Mutating a nanobody against a Bacteroidaceae ribbon-helix-helix antitoxin

The target was the ribbon-helix-helix domain antitoxin of a Bacteroidaceae toxin-antitoxin system, possibly one domain of the full protein.

Target sequence: MAKIIEYKTLKKRIVRAISKGNHSTKYIIEAVECELQYRDFCRAIAELQCEGIVSYSDELEGYYLTK

Starting nanobody, numbered sequentially rather than by an antibody scheme: DVQLQESGGGLVQAGGSLRLSCAASGSISSFNLLGWWRQAPGKEREFVARIFRDGDTLLADSVKGRFTISIDSAENTLALQMNRLKPEDTAVYYCFAVRRHLYWGQGTQVTVSS

This is the structural model for those sequences.
Amino acid sequence: MAKIIEYKTLKKRIVRAISKGNHSTKYIIEAVECELQYRDFCRAIAELQCEGIVSYSDELEGYYLTK
Amino acid sequence: DVQLQESGGGLVQAGGSLRLSCAASGSISSFNLLGWWRQAPGKEREFVARIFRDGDTLLADSVKGRFTISIDSAENTLALQMNRLKPEDTAVYYCFAVRRHLYWGQGTQVTVSS
């Protein structure tokens, strides 16, 4: 059973997972181990996008660090 | 294809109020997150406020207690109520919306005179 990750920590782990080459939703969720927190993941990834940290690429079919 | 259009900007005296609106092509409820950024001349863009589909909001410290963000599903618009405006609030205000991608509006000018 995956442990519940505090929201601020979840955001940091998502950024780290993407920086390590995990781009798809599936791979990011697996790397972060947040399978039980899909709603929090969706909120976190949306916030990271509006903060200019993460973007979505149709070509990659996944997320990448904007800078 | 998503199109966002801001309205409600203008010139107002310090202490006054304005209400910005952002209209979306298609249903505004399709977005996970909507919000506002602003950019004053010669300054970096600045986060103002965001709202999740479920109504959970966050406002920047500089506008807390003065601004309110809301979604009007009946009008299919995002709104920013701006009260007790200060000259420091002078900026171009941009709405944004997120599904997979982040979408931006064209911006509306808000000018607060002292």

All structures and effects on binding here were computed, so they are plausible estimates and not measurements.

Once F to Y at position 52 was in the sequence, predicted affinity was higher. This CDR2 ring still lay against the target's helical residues R43 and E47, and its new hydroxyl probably helped by hydrogen bonding to E47. Binder R50 also gained a salt bridge to target E51, while framework W37 lost a hydrogen bond to the target's C50 backbone. The variant became the incumbent.

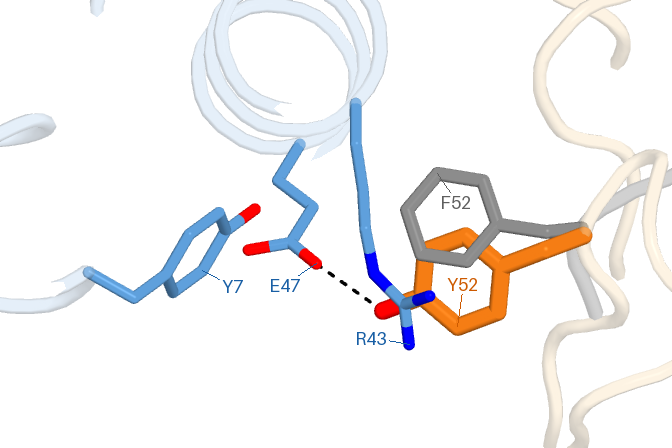
F to Y at position 52 beside target R43 and E47, with the old side chain gray, the new one orange and target residues blue. Dashes in these pictures mark polar contacts in a single prediction; a bond that most other predictions lack is treated as absent in the text.

The predicted consequence of L to R at position 33 was greatly weakened binding. The CDR1 leucine had nestled against target A46, E47 and C50, whereas the arginine variant could not be placed reliably. A long, charged side chain presumably suited that largely nonpolar spot poorly.

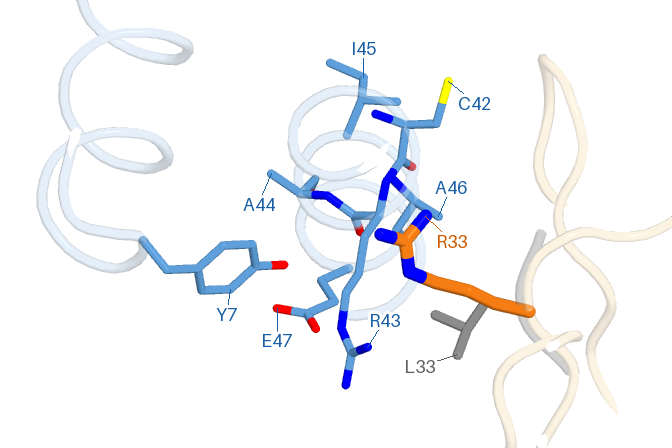
L to R at position 33, laid onto the earlier pose near target R43, A46 and E47.

The next variant carried R to K at position 50, R to S at 99 and R to F at 100; computed affinity decreased relative to the incumbent. In CDR2, K50 kept the salt bridge to target E47 but lost the packing there and the bridge to E51. In CDR3, position 99 remained peripheral, and F100 preserved the contacts with target Q49 and Y56. Lysine's shorter reach was a plausible cause, though it was not isolated.

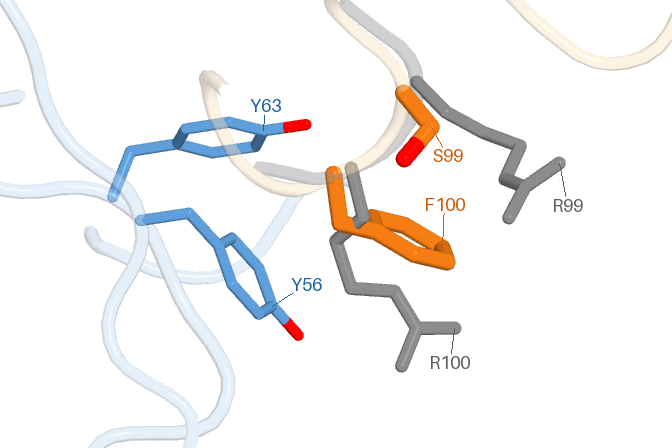
R to F at position 100 and R to S at 99, with target Y56 and Y63.

With N to V at position 32, D to E at 54 and H to S at 101, the nanobody was predicted to bind better. In CDR1, valine packed against target C42 and A46, which asparagine had only grazed. In CDR2, the longer glutamate kept the salt bridge to target R43 and added one to R39. S101 gave up histidine's packing on target Y56 and hydrogen bond to D58, so the other changes may have outweighed a loss. All three were carried forward.

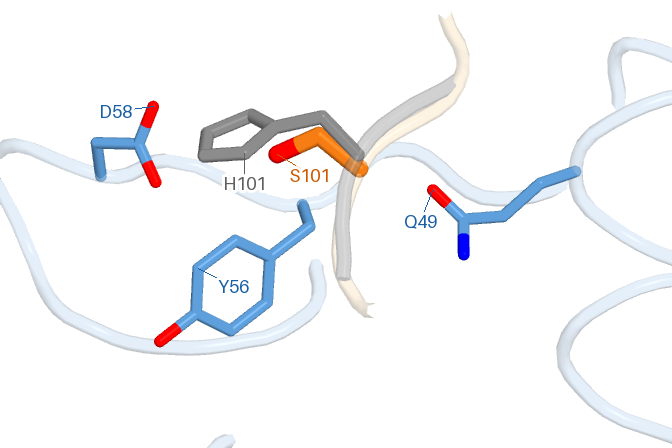
H to S at position 101, with target Q49, Y56 and D58.

Once S to P at position 101 was introduced, expected affinity was much lower. Neither residue made much contact, but neighboring binder L102 lost its packing against target Q49. Proline may have constrained CDR3 in an unhelpful shape.

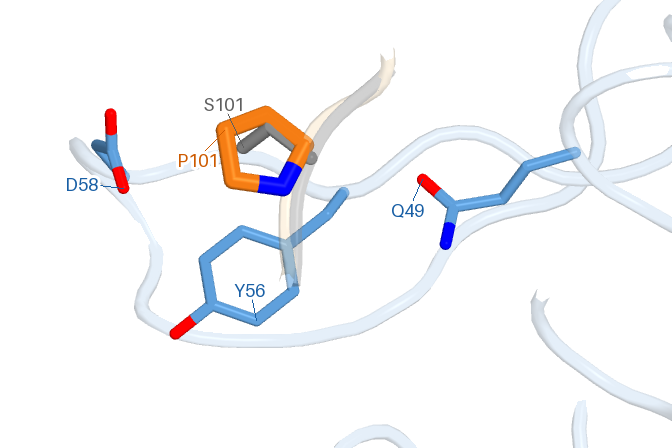
S to P at position 101, with target Q49, Y56 and D58.

The modelled consequence of D to Y at position 56 was weaker binding. The CDR2 aspartate had formed a salt bridge with target R43, and tyrosine found no lasting partner. Binder R100 traded a hydrogen bond to target Y56 for a salt bridge to D58, but this apparently did not make up for removing an acid beside R43.

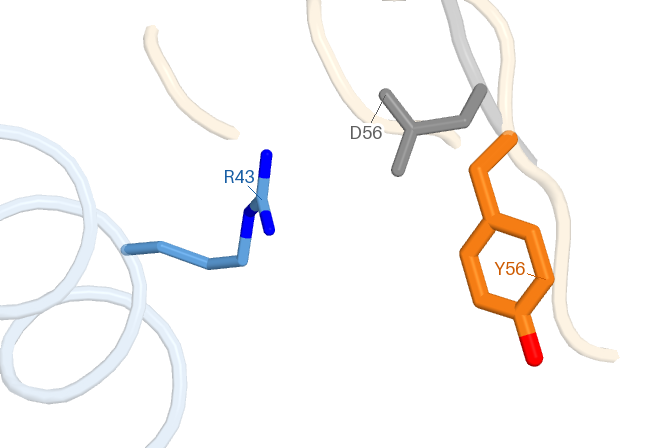
D to Y at binder position 56, with target R43.

A variant combined Y to W at position 52 with L to N at 102; predicted affinity fell far below the incumbent's. No dependable bound structure emerged. Tryptophan may have been too bulky beside target R43 and E47, or polar asparagine may have failed to replace the CDR3 leucine's packing against Q49 and C50. The effects could not be separated.

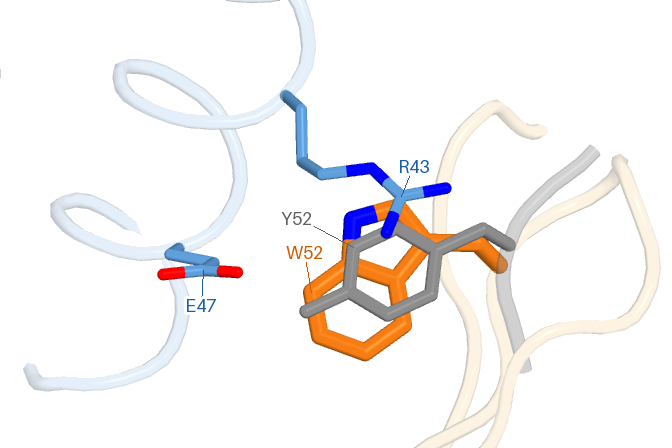
Y to W at position 52, with target R43 and E47.

The variant with V to M at position 98 and L to I at 102 was predicted to bind far worse. Its placement on the target was also uncertain. In CDR3, V98 had rested on target A46, where the longer methionine might not have fitted, but isoleucine's branching could also have disturbed the packing at Q49 and C50.

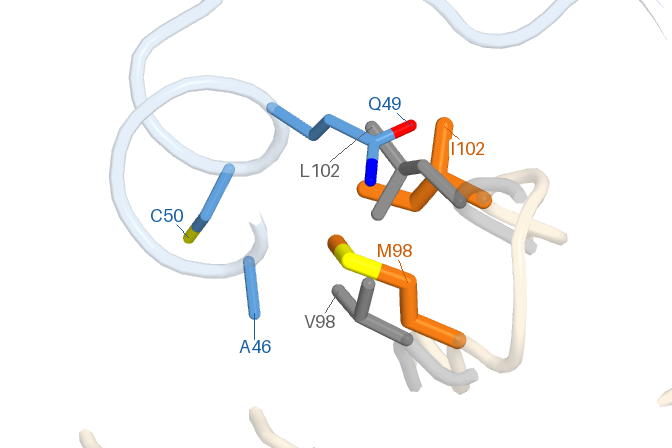
V to M at position 98 and L to I at 102, with target A46, Q49 and C50.

Once S to R at position 101 was in place, computed affinity was higher. Serine had only brushed the target, whereas arginine lay against strand residue Y56 and formed a salt bridge with loop residue D58. Its length and positive tip seemed to suit an aromatic ring beside an acid. Although binder E54 lost its packing on target R39, this variant became the incumbent.

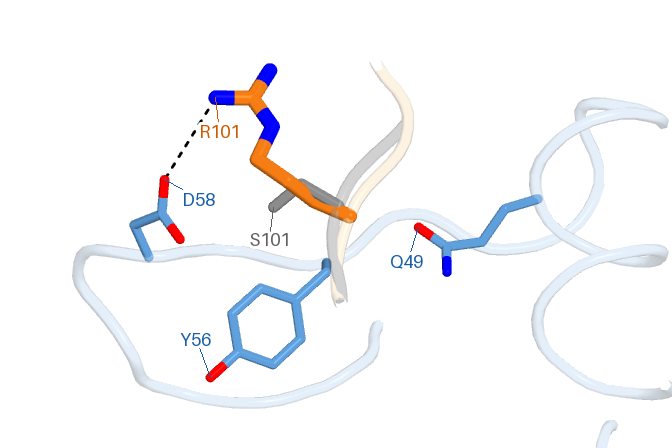
S to R at position 101, with target Q49, Y56 and D58.

The predicted consequence of F to P at position 96 together with L to I at 102 was strengthened binding. At the base of CDR3, proline kept the contact with target C50. I102 packed against Q49 and C50 and added a backbone hydrogen bond to Q49. Binder W37 now met target C50 and E51, perhaps using room left by phenylalanine, while binder V32, R50 and Y52 lost some contact. Both mutations were kept, with neither individually credited. Isoleucine's acceptability here made methionine the likelier problem in the earlier pair.

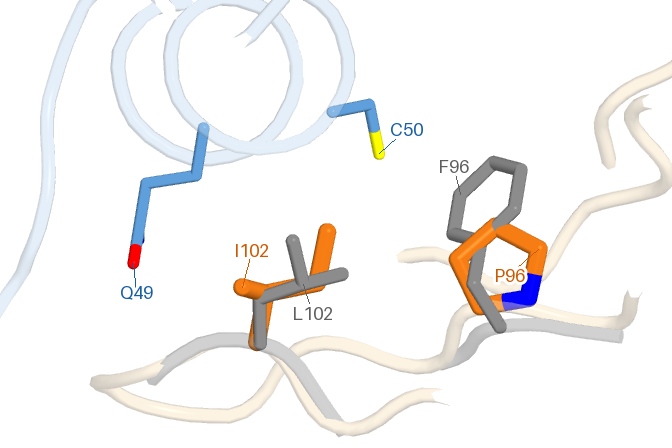
F to P at position 96 and L to I at 102, with target Q49 and C50.

The next variant had R to K at position 100; modelled affinity roughly matched the incumbent's. Lysine retained the backbone hydrogen bond to target Q49 and the packing against Y56. Arginine's hydrogen bond to Y56 disappeared, suggesting it contributed little. The incumbent kept R100.

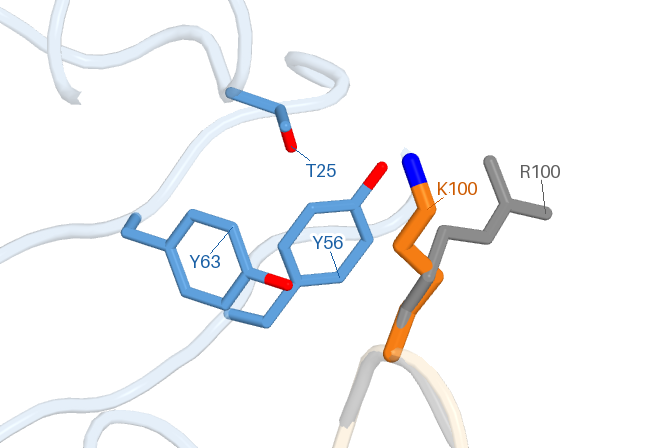
R to K at position 100, with target T25, Y56 and Y63.

With R to S at position 50 and R to Y at 100, the nanobody was expected to bind far worse. Serine lost both the packing and the salt bridge with target E47. Y100 lost the hydrogen bond to target Y56 but still packed there, with backbone hydrogen bonds to Q49 and Y63. This pointed toward position 50, although both variants that changed it also put an aromatic residue at 100.

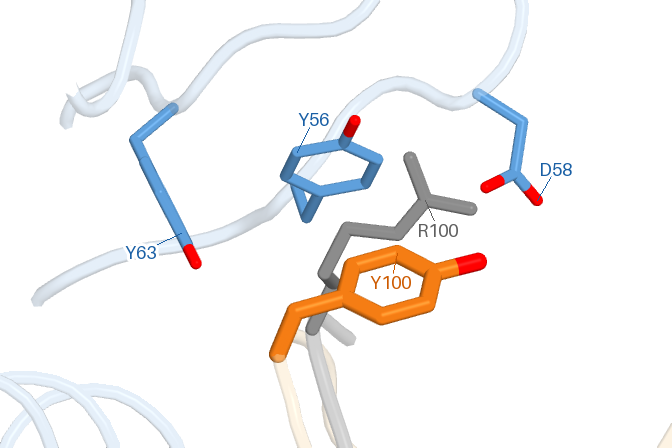
R to Y at position 100, with target Y56, D58 and Y63.

Once Y to L at position 52 was made, predicted affinity was much lower. Leucine still touched target R43 but could not hydrogen bond to E47. Binder E54 lost its salt bridge to R43, and binder R50 sat close to that like charge. The tyrosine may therefore have helped organize the surrounding charged residues.

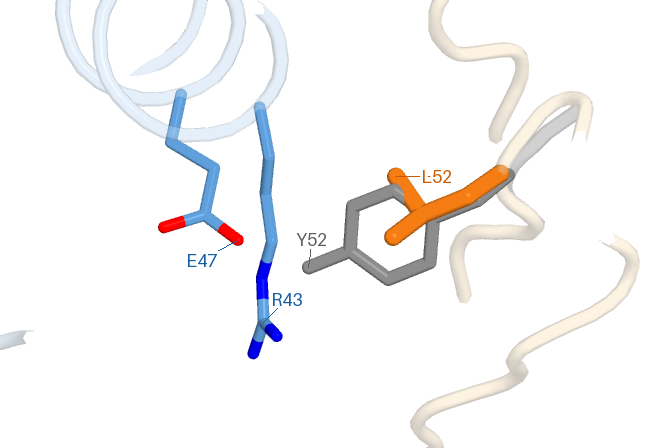
Y to L at position 52, with target R43 and E47.

The computed consequence of L to N at position 33 with Y to R at 52 was greatly weakened binding. The nanobody adopted a different pose, with N33 hydrogen bonding to the backbone of target E59 and R52 pairing with E61. Replacing both residues that had packed against the helix probably undermined the original arrangement.

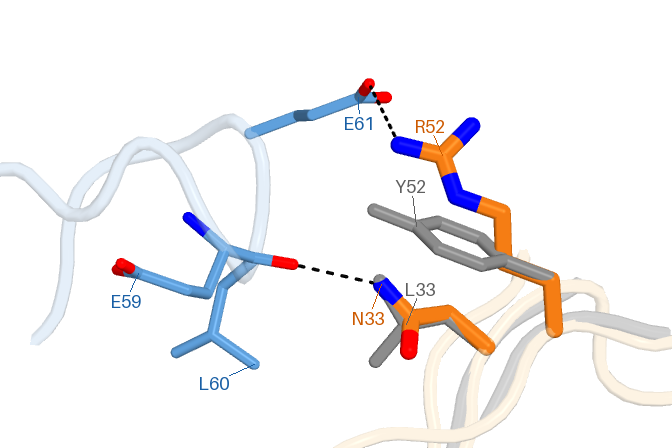
L to N at position 33 and Y to R at 52 near target E59, L60 and E61, with the old binder laid onto the new pose.

A variant paired Y to F at position 52 with R to G at 101; predicted affinity decreased relative to the incumbent. Phenylalanine packed against target R43 and E47 without the hydrogen bond, and glycine surrendered the Y56 packing and D58 salt bridge. Both losses agreed with the earlier single mutations, though their shares were unknown.

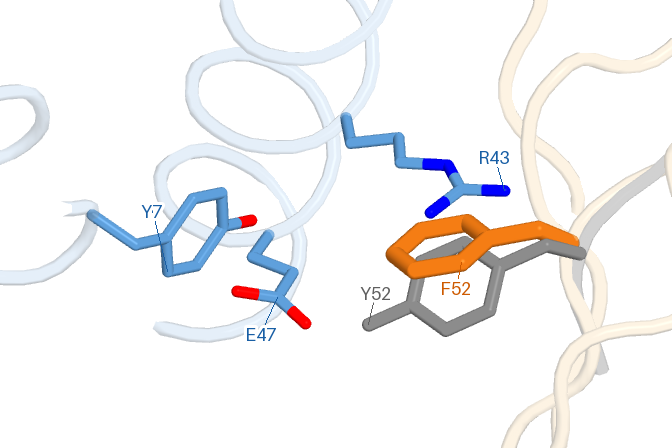
Y to F at position 52, with target R43 and E47.

The variant with P to I at position 96 and V to A at 98 was predicted to bind far worse. Isoleucine made only glancing contact with target C50, alanine still met A46, and binder W37 lost its packing on target E51. Looser nonpolar packing was possible, but the contacts did not fully explain so large a drop.

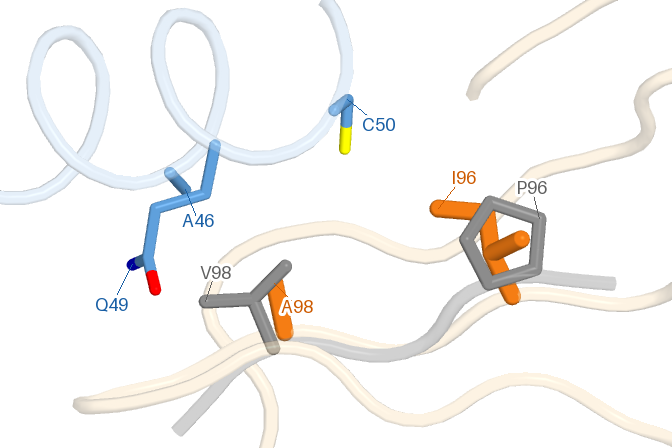
P to I at position 96 and V to A at 98, with target A46, Q49 and C50.

The best design overall carried V32, Y52, E54, P96, R101 and I102. It had a confidently modelled interface and was predicted to bind far better than the starting nanobody.

Final sequence: DVQLQESGGGLVQAGGSLRLSCAASGSISSFVLLGWWRQAPGKEREFVARIYREGDTLLADSVKGRFTISIDSAENTLALQMNRLKPEDTAVYYCPAVRRRIYWGQGTQVTVSS

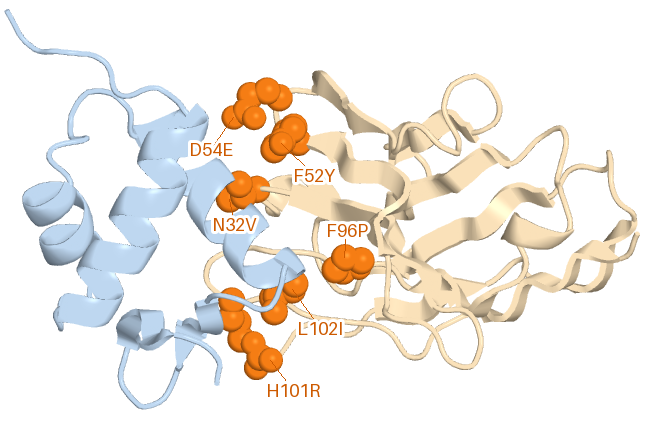
The final complex, with the target pale blue, the binder pale orange and side chains that differ from the start as orange spheres.

The predictions favored a binder that covered the target's helical C42, A46 and C50 with nonpolar side chains and matched the charges around them. Binder V32, L33, P96, V98 and I102, with framework W37, supplied that cover. In CDR2, the favored arrangement had acids at 54 and 56 facing target R39 and R43, arginine at 50 facing E47, and tyrosine at 52 offering both a ring and a hydroxyl. In CDR3, it had arginine at 101 to reach target Y56 and D58, arginine or lysine at 100 against Y56, and backbone hydrogen bonds from 100 and 102 to Q49.

The predictions most clearly disfavored arginine at binder position 33, leucine at 52, tyrosine in place of the acid at 56, and proline at 101. Shortening R50 or changing the size of V98 also looked best avoided, although that evidence came only from combined mutations.